Target, an XRE family transcriptional regulator (possibly a single domain of it): MGKKAEPTTPPARPMSLEEWARNAGLSVVALRAMQLRYRDDRATADEWMQRYTRMMAETAREWRGGW

Starting binder, a nanobody numbered sequentially along its chain: EVQLVESGGGLVQPGGSLRLSCTTSTSLFRVLLYGWYRQAPGKQRELVASITSSGYKYYADSMKGRFTISRDNARNTVFLEMNNLTTEDTAVYYCNAIEENRGYGFNHYWGQGTQVTVSS

Backbone model:
Amino acid sequence: MGKKAEPTTPPARPMSLEEWARNAGLSVVALRAMQLRYRDDRATADEWMQRYTRMMAETAREWRGGW
Amino acid sequence: EVQLVESGGGLVQPGGSLRLSCTTSTSLFRVLLYGWYRQAPGKQRELVASITSSGYKYYADSMKGRFTISRDNARNTVFLEMNNLTTEDTAVYYCNAIEENRGYGFNHYWGQGTQVTVSS
Repeated sequence: MGKKAEPTTPPARPMSLEEWARNAGLSVVALRAMQLRYRDDRATADEWMQRYTRMMAETAREWRGGW
Repeated sequence: EVQLVESGGGLVQPGGSLRLSCTTSTSLFRVLLYGWYRQAPGKQRELVASITSSGYKYYADSMKGRFTISRDNARNTVFLEMNNLTTEDTAVYYCNAIEENRGYGFNHYWGQGTQVTVSS
């Protein structure tokens, strides 16, 4: 399966965190943080993006909303 | 001393549209993730949308199809286009930028928020 032929209609296939992170361009530090949370898991690209967004949001210790 | 400045909020009638902008006051070294969040009075902050430096996007389920996140990499600006607004969208909208710090952590930057009020 070539990477040029991304699915256009079917649901995205599950992939490893490392494959998704390479495609999304995560930094080494961000990838390591994700690996600590999601060992040996597989998920769709949308699911990885949701998980990444949630993890990054949770790193906020001094969020403006009253902490 | 980095500040994010939101603009584009205001009062709008139901069914209307607004476009929010978020620009840093100075250049950040490298933003990994921009996000838009909102908080209505008496409610918890909720994620609206996020976008990576490479252009991957996420939307909370209730925003899909109505809101669009985008960015202008050259100007360190992120946008939130909001369509078909309802009174349920009334909230303060916050921009967030996340930058990798020099250690193994992340720097978070938040704007002061911009009020969006949907009322007839």

All structures and binding effects here are model predictions, and experiments might show something different.

## Variant 1: CDR2 and CDR3

Could the binder replacements Thr52→Ser, Gly103→Ala and Phe106→Tyr strengthen binding?

Result: No, predicted binding falls sharply. In the starting binder, Thr52 rests against target Met49 and Tyr52, Gly103 grazes target Val29, and Phe106 covers a largely nonpolar patch including Val29, Ala30 and Met56. The variant has no reliable pose, and no single replacement can be blamed. The start remains the parent sequence, meaning the best design so far, on which each variant is built.

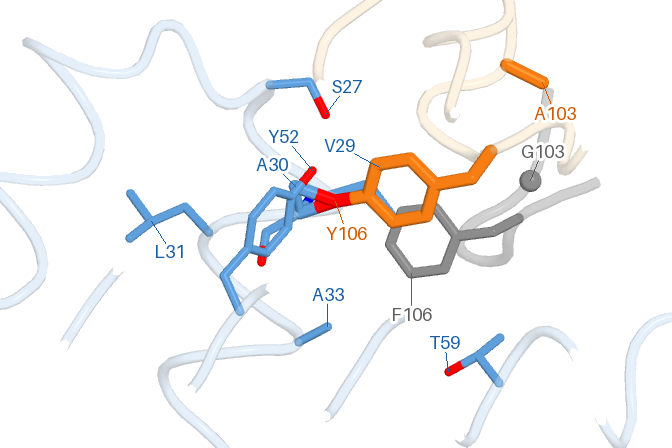
Phe106→Tyr and Gly103→Ala near target Val29, Ala30 and Thr59, with old side chains gray, new ones orange and target residues blue. Each close-up shows one of several predicted models, with close polar atoms joined by dashes; the text follows the consensus of the predictions, so the two can differ.

## Variant 2: position 100

Is Glu100→Leu in CDR3 a good or bad idea for binding?

Result: A bad idea, with a large predicted loss. Glu100 hydrogen-bonds to target Ser27 and touches target Val29. Leucine's side chain cannot hydrogen-bond, which may be why no convincing complex forms.

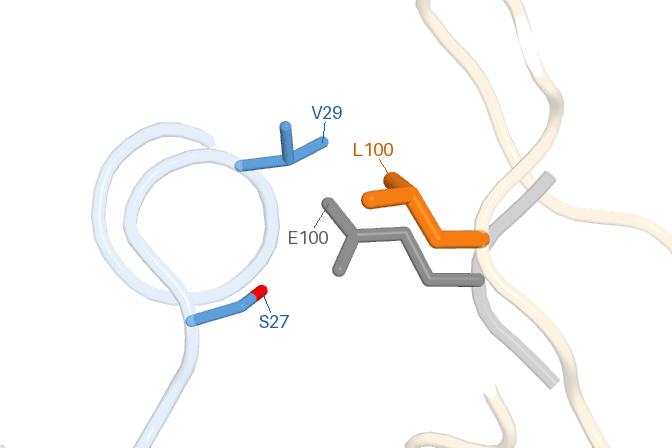
Glu100→Leu beside target Ser27 and Val29.

## Variant 3: position 54

Were the binder to carry Ser54→Met in CDR2, how would it fare against the parent sequence?

Result: Likely on par, so the parent stays. Ser54 hydrogen-bonds to the backbone of target Ala24. Methionine leans on that alanine instead, while binder Thr52 picks up a bond to its backbone, perhaps compensating.

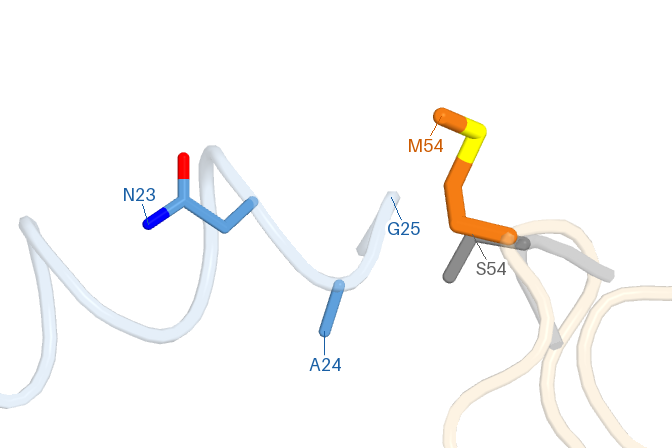
Ser54→Met beside target Asn23, Ala24 and Gly25.

## Variant 4: CDR1 and CDR3

Could Leu33→Ser, Glu100→Ala and Gly105→Val boost binding?

Result: No, modelled binding is far weaker, with no dependable pose. Leu33 sits against target Tyr52, Thr53 and Met56, while Gly105 only brushes target Val29. Shortening both Leu33 and Glu100 plausibly sacrifices nonpolar contact and the bond to target Ser27 at once.

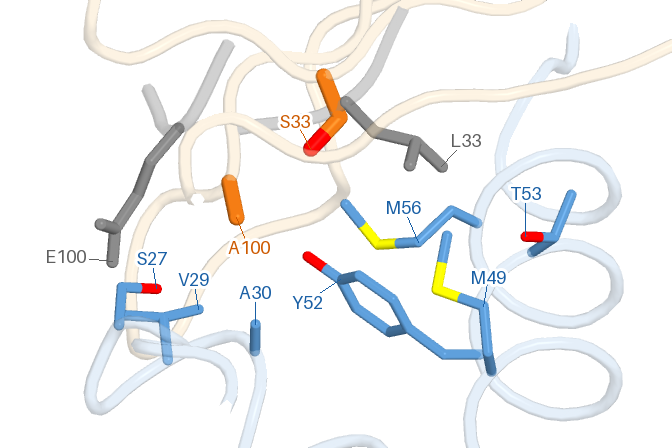
Leu33→Ser and Glu100→Ala overlaid on the parent's pose, near target Ser27, Tyr52 and Met56.

## Variant 5: position 33

Good idea or bad for binding: Leu33→Asp in CDR1?

Result: Bad; predicted affinity drops steeply, and the binder finds no clear placement. Pressing a charge against target Tyr52 and Met56, where leucine lay, would probably strip it of water with little in return.

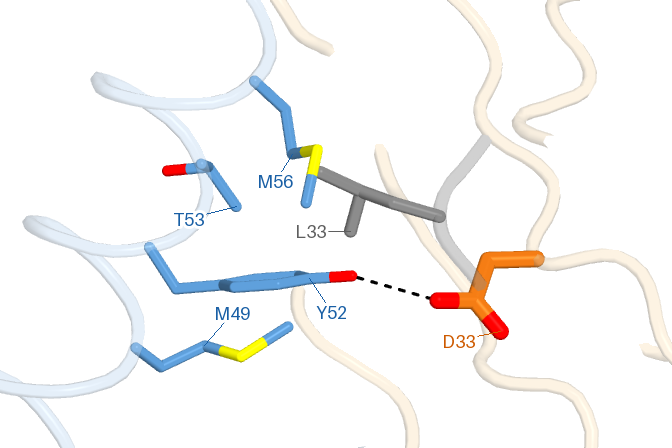
Leu33→Asp among target Tyr52, Thr53 and Met56.

## Variant 6: positions 50, 58 and 98

How would a binder with Ser50→Leu, Tyr58→Ile and Ile98→Val compare with the parent sequence?

Result: Likely far worse, and its pose is uncertain. In the parent, Ser50 hydrogen-bonds to target Thr53, Tyr58 lies on target Met49 and bonds to Gln50, and Ile98 touches target Met56. Losing both hydroxyls could matter, though neither is tested alone.

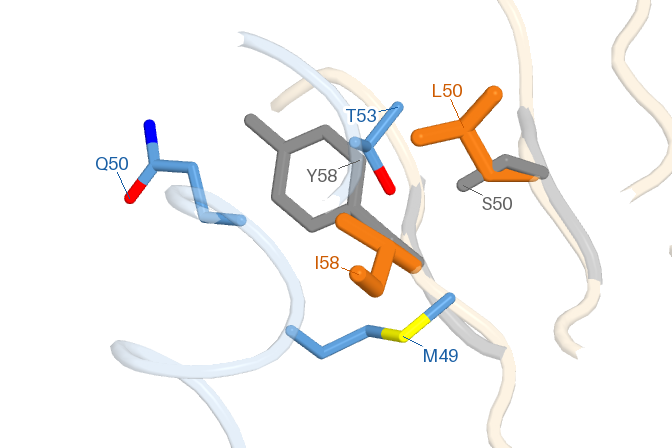
Tyr58→Ile and Ser50→Leu overlaid on the parent's pose, near target Met49, Gln50 and Thr53.

## Variant 7: position 32

Could Leu32→Asp in CDR1 tighten binding?

Result: Yes, predicted binding improves, and this becomes the parent sequence. Leucine rested on target Met56. Aspartate instead hydrogen-bonds to the side chain and backbone of target Ser27, and through its own backbone to target Tyr52. Having polar partners within reach probably explains why a charge suits position 32 but not 33. The gain comes despite binder Tyr58 losing its bond to target Gln50.

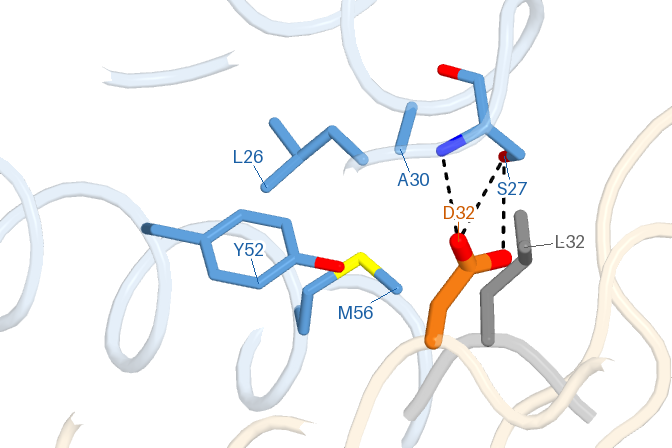
Leu32→Asp near target Ser27, Tyr52 and Met56.

## Variant 8: positions 54, 56 and 108

Are Ser54→Leu, Tyr56→Ser and His108→Phe a good or bad idea together?

Result: A good idea; predicted affinity rises, and all three enter the parent sequence. Leu54 spreads over target Asn23, Ala24 and Gly25, with a backbone-to-backbone bond to Ala24. Ser56 keeps only Ala24 from tyrosine's broad footprint, and Phe108 retains target Thr59 and Ala60 but leaves Trp63.

Binder Thr52 and Ser53 gain bonds to the target backbone at Ala24 and Gly25, respectively. A closer CDR2 fit may explain the gain, although credit cannot be divided. Binder Glu100 loses its bond to target Ser27, so that bond seems dispensable with Asp32 present.

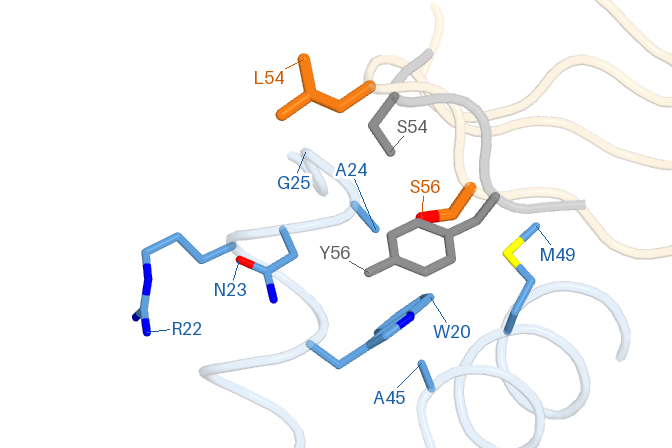
Tyr56→Ser and Ser54→Leu near target Trp20, Asn23, Ala24 and Gly25.

## Variant 9: positions 52, 54 and 106

Were the binder to carry Thr52→Ile, Leu54→Arg and Phe106→Leu, how would it fare?

Result: Likely much worse than the parent. Ile52 keeps threonine's packing but lacks the hydroxyl to bond with target Ala24, and Arg54 also loses its bond there. Leu106 keeps target Met56 and reaches Thr59 but gives up Val29 and Ala30. Any of these losses could contribute.

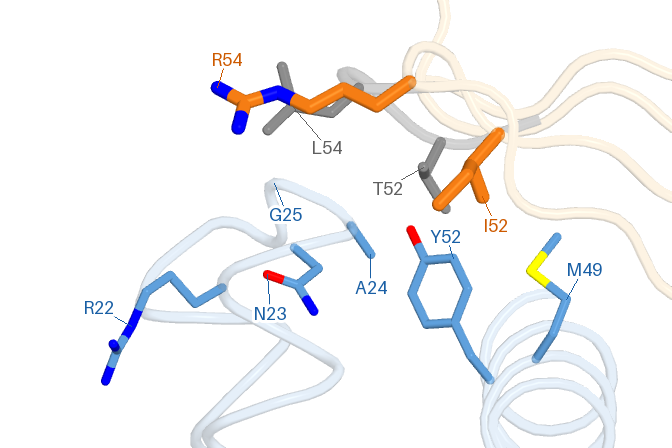
Leu54→Arg and Thr52→Ile near target Ala24, Gly25, Met49 and Tyr52.

## Variant 10: positions 54, 98 and 108

Could Leu54→Val, Ile98→Leu and Phe108→Trp improve binding?

Result: No, a large drop is predicted. The parent's residues meet the target around Ala24, Met56 and Ala60, respectively. All three stay hydrophobic, so shape may be the problem, but without a trustworthy pose the cause stays open.

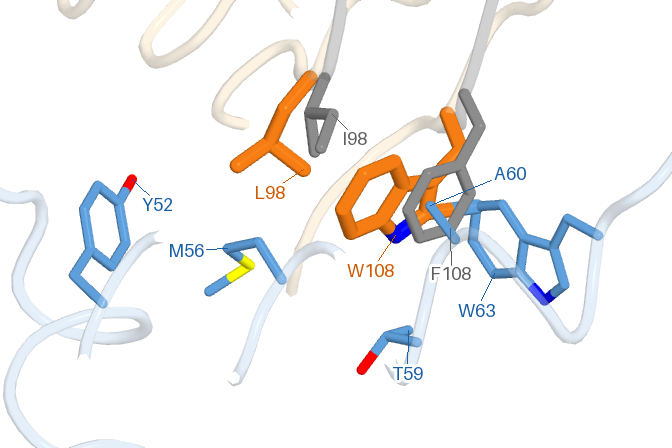
Phe108→Trp and Ile98→Leu near target Met56, Thr59 and Ala60.

## Variant 11: positions 54, 57 and 106

Leu54→Asp, Lys57→Leu and Phe106→Val: good or bad for binding?

Result: Bad; computed binding weakens greatly, and no pose is well supported. Lys57 hardly meets the target, so likelier causes are a charge beside the backbone carbonyls around target Ala24, or a valine too short to span target Val29, Ala30 and Met56.

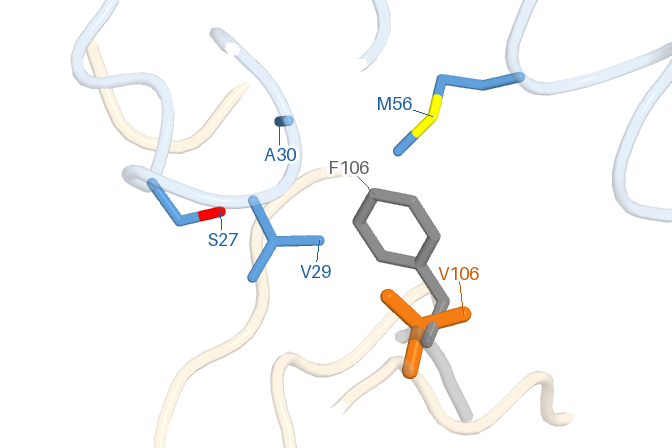
Phe106→Val overlaid on the parent's pose, near target Val29, Ala30 and Met56.

## Variant 12: positions 32, 51 and 106

How would Asp32→Tyr, Ile51→Phe and Phe106→Met fare against the parent sequence?

Result: Likely far worse. Tyr32 trades the bonds with target Ser27 for packing on target Tyr52, Phe51 makes no lasting contact, and Met106 misses target Val29. The binder shifts, and its Leu47 and Ser50 let go of target Thr53, suggesting disruption beyond the replaced sites.

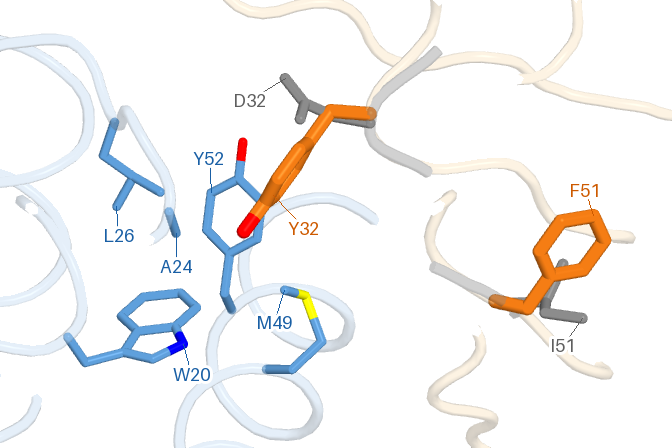
Asp32→Tyr and Ile51→Phe near target Leu26, Met49 and Tyr52, with the parent overlaid on the new pose.

## Variant 13: positions 33, 51 and 58

Could Leu33→Asn, Ile51→Val and Tyr58→Asp raise affinity?

Result: No, predicted affinity is much lower. Asn33 loses target Tyr52, and Val51 has no steady partner. Asp58 forms a salt bridge with target Arg54 in a shifted pose, but abandons tyrosine's packing on target Met49, Gln50 and Thr53. The new charge pair apparently cannot offset the combined losses.

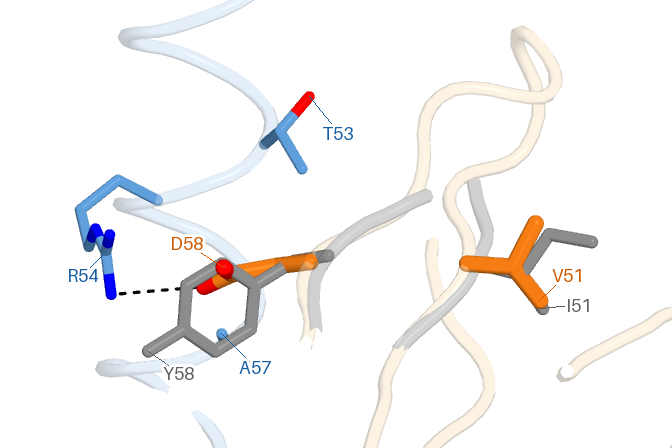
Tyr58→Asp and Ile51→Val with target Thr53, Arg54 and Ala57, the parent overlaid on the new pose.

## Variant 14: position 33

Is Leu33→Gln a good or bad idea?

Result: A bad idea; modelled binding drops. Glutamine still touches target Met56 but not Tyr52, and binder Leu47 and Ser50 lose target Thr53. Even an uncharged polar side chain seems ill suited here.

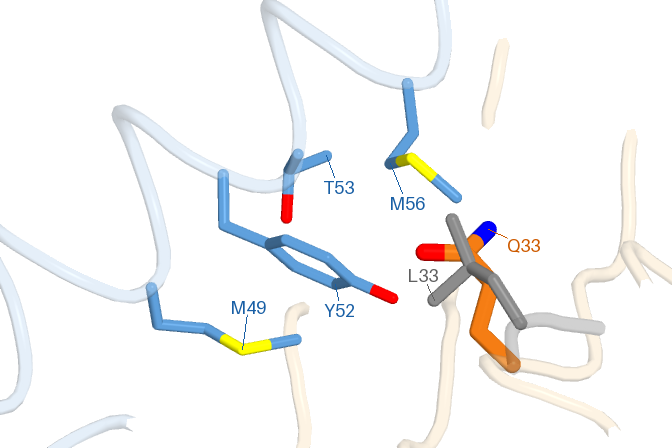
Leu33→Gln among target Tyr52, Thr53 and Met56.

## Variant 15: position 57

With Lys57→Thr in CDR2, how would the binder compare?

Result: Likely level with the parent, which is kept. Both residues only skim target Met49, so there is probably little to gain or lose.

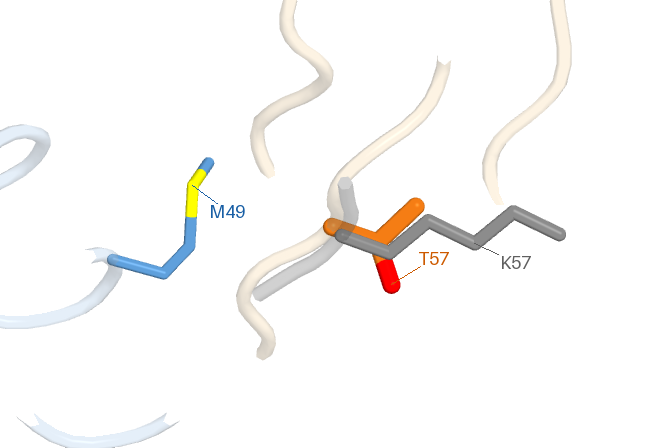
Lys57→Thr near target Met49.

## Variant 16: positions 53, 105 and 108

Could Ser53→Arg, Gly105→Thr and Phe108→Arg boost binding?

Result: No, predicted binding stays about level, and the parent stands. Arg53 preserves the bond to target Gly25, and Thr105 remains peripheral. Arg108 leaves target Thr59 and Ala60 for Ala57 and Glu62, adding backbone bonds with Arg61 and Trp63. These may offset losses such as binder Asp32's bond to the target Ser27 backbone.

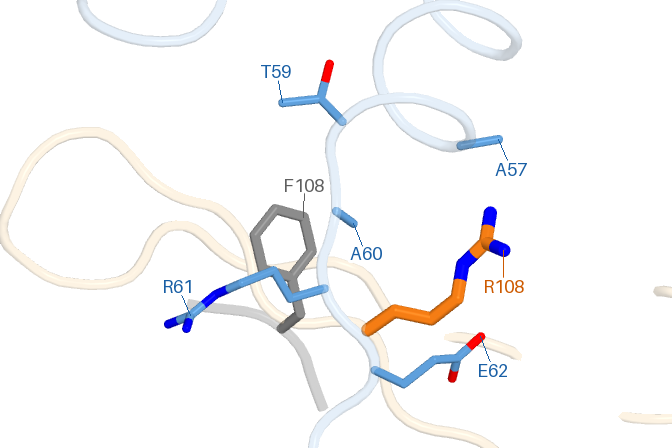
Phe108→Arg near target Ala57, Ala60, Arg61 and Glu62.

## Variant 17: position 33

Good idea or bad: Leu33→Tyr?

Result: Bad, with a steep predicted decline. Tyrosine keeps target Met56 but swaps Tyr52 for Ala57, while binder Asp32 loses its bond to the target Ser27 backbone. Since the polar replacements also fare poorly, this site appears to need leucine's size as well as its hydrophobicity.

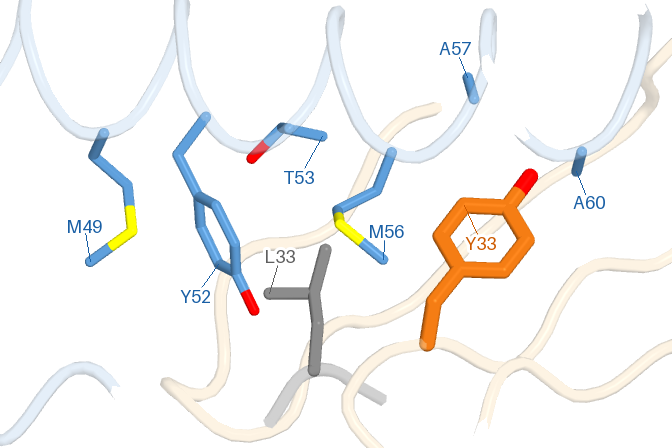
Leu33→Tyr near target Tyr52, Met56 and Ala57.

## Variant 18: position 104

Were the binder to carry Tyr104→Ile in CDR3, how would it fare?

Result: Likely about the same, so the parent is retained. Either side chain merely grazes target Val29, suggesting the ring contributes little.

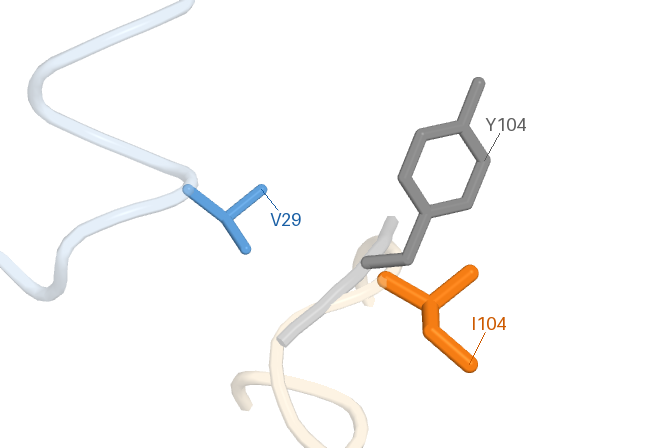
Tyr104→Ile near target Val29.

## The final design

Variant 8 is the best overall, carrying Leu32→Asp, Ser54→Leu, Tyr56→Ser and His108→Phe. It is predicted to bind far better than the start, with moderate confidence in the modelled interface.

Final sequence: EVQLVESGGGLVQPGGSLRLSCTTSTSLFRVDLYGWYRQAPGKQRELVASITSLGSKYYADSMKGRFTISRDNARNTVFLEMNNLTTEDTAVYYCNAIEENRGYGFNFYWGQGTQVTVSS

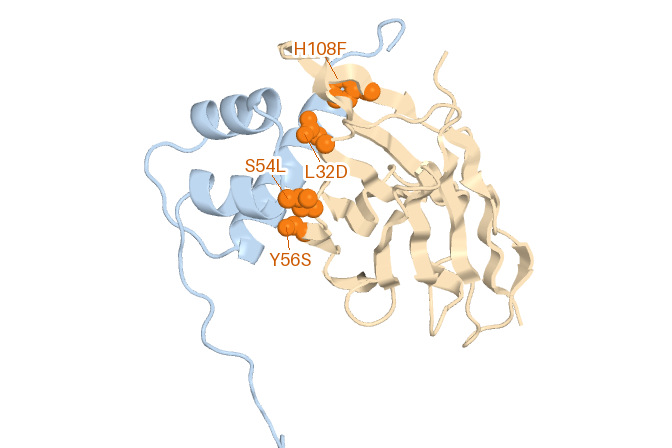
The final complex, with the target pale blue, the binder pale orange and side chains that differ from the start as orange spheres.

## What the target wants

The predictions favor a nonpolar center with hydrogen bonds alongside it. The clearest preferences are binder Leu33 against target Tyr52 and Met56, and Asp32 bonding to target Ser27. Glu100, also beside Ser27, is preferred to leucine.

Evidence from combined replacements is less certain. It favors binder Phe106 across target Val29, Ala30 and Met56, with Ile98 alongside, Ser50 and Tyr58 at target Thr53, and Thr52, Leu54 and a small Ser56 around target Ala24. Binder positions 57 and 104 tolerate the replacements tried, and 53, 105 and 108 also appear adaptable.

The predictions argue against charged, polar or bulky aromatic residues at binder position 33, and against assuming that one hydrophobic side chain can stand in for another at the center of the interface.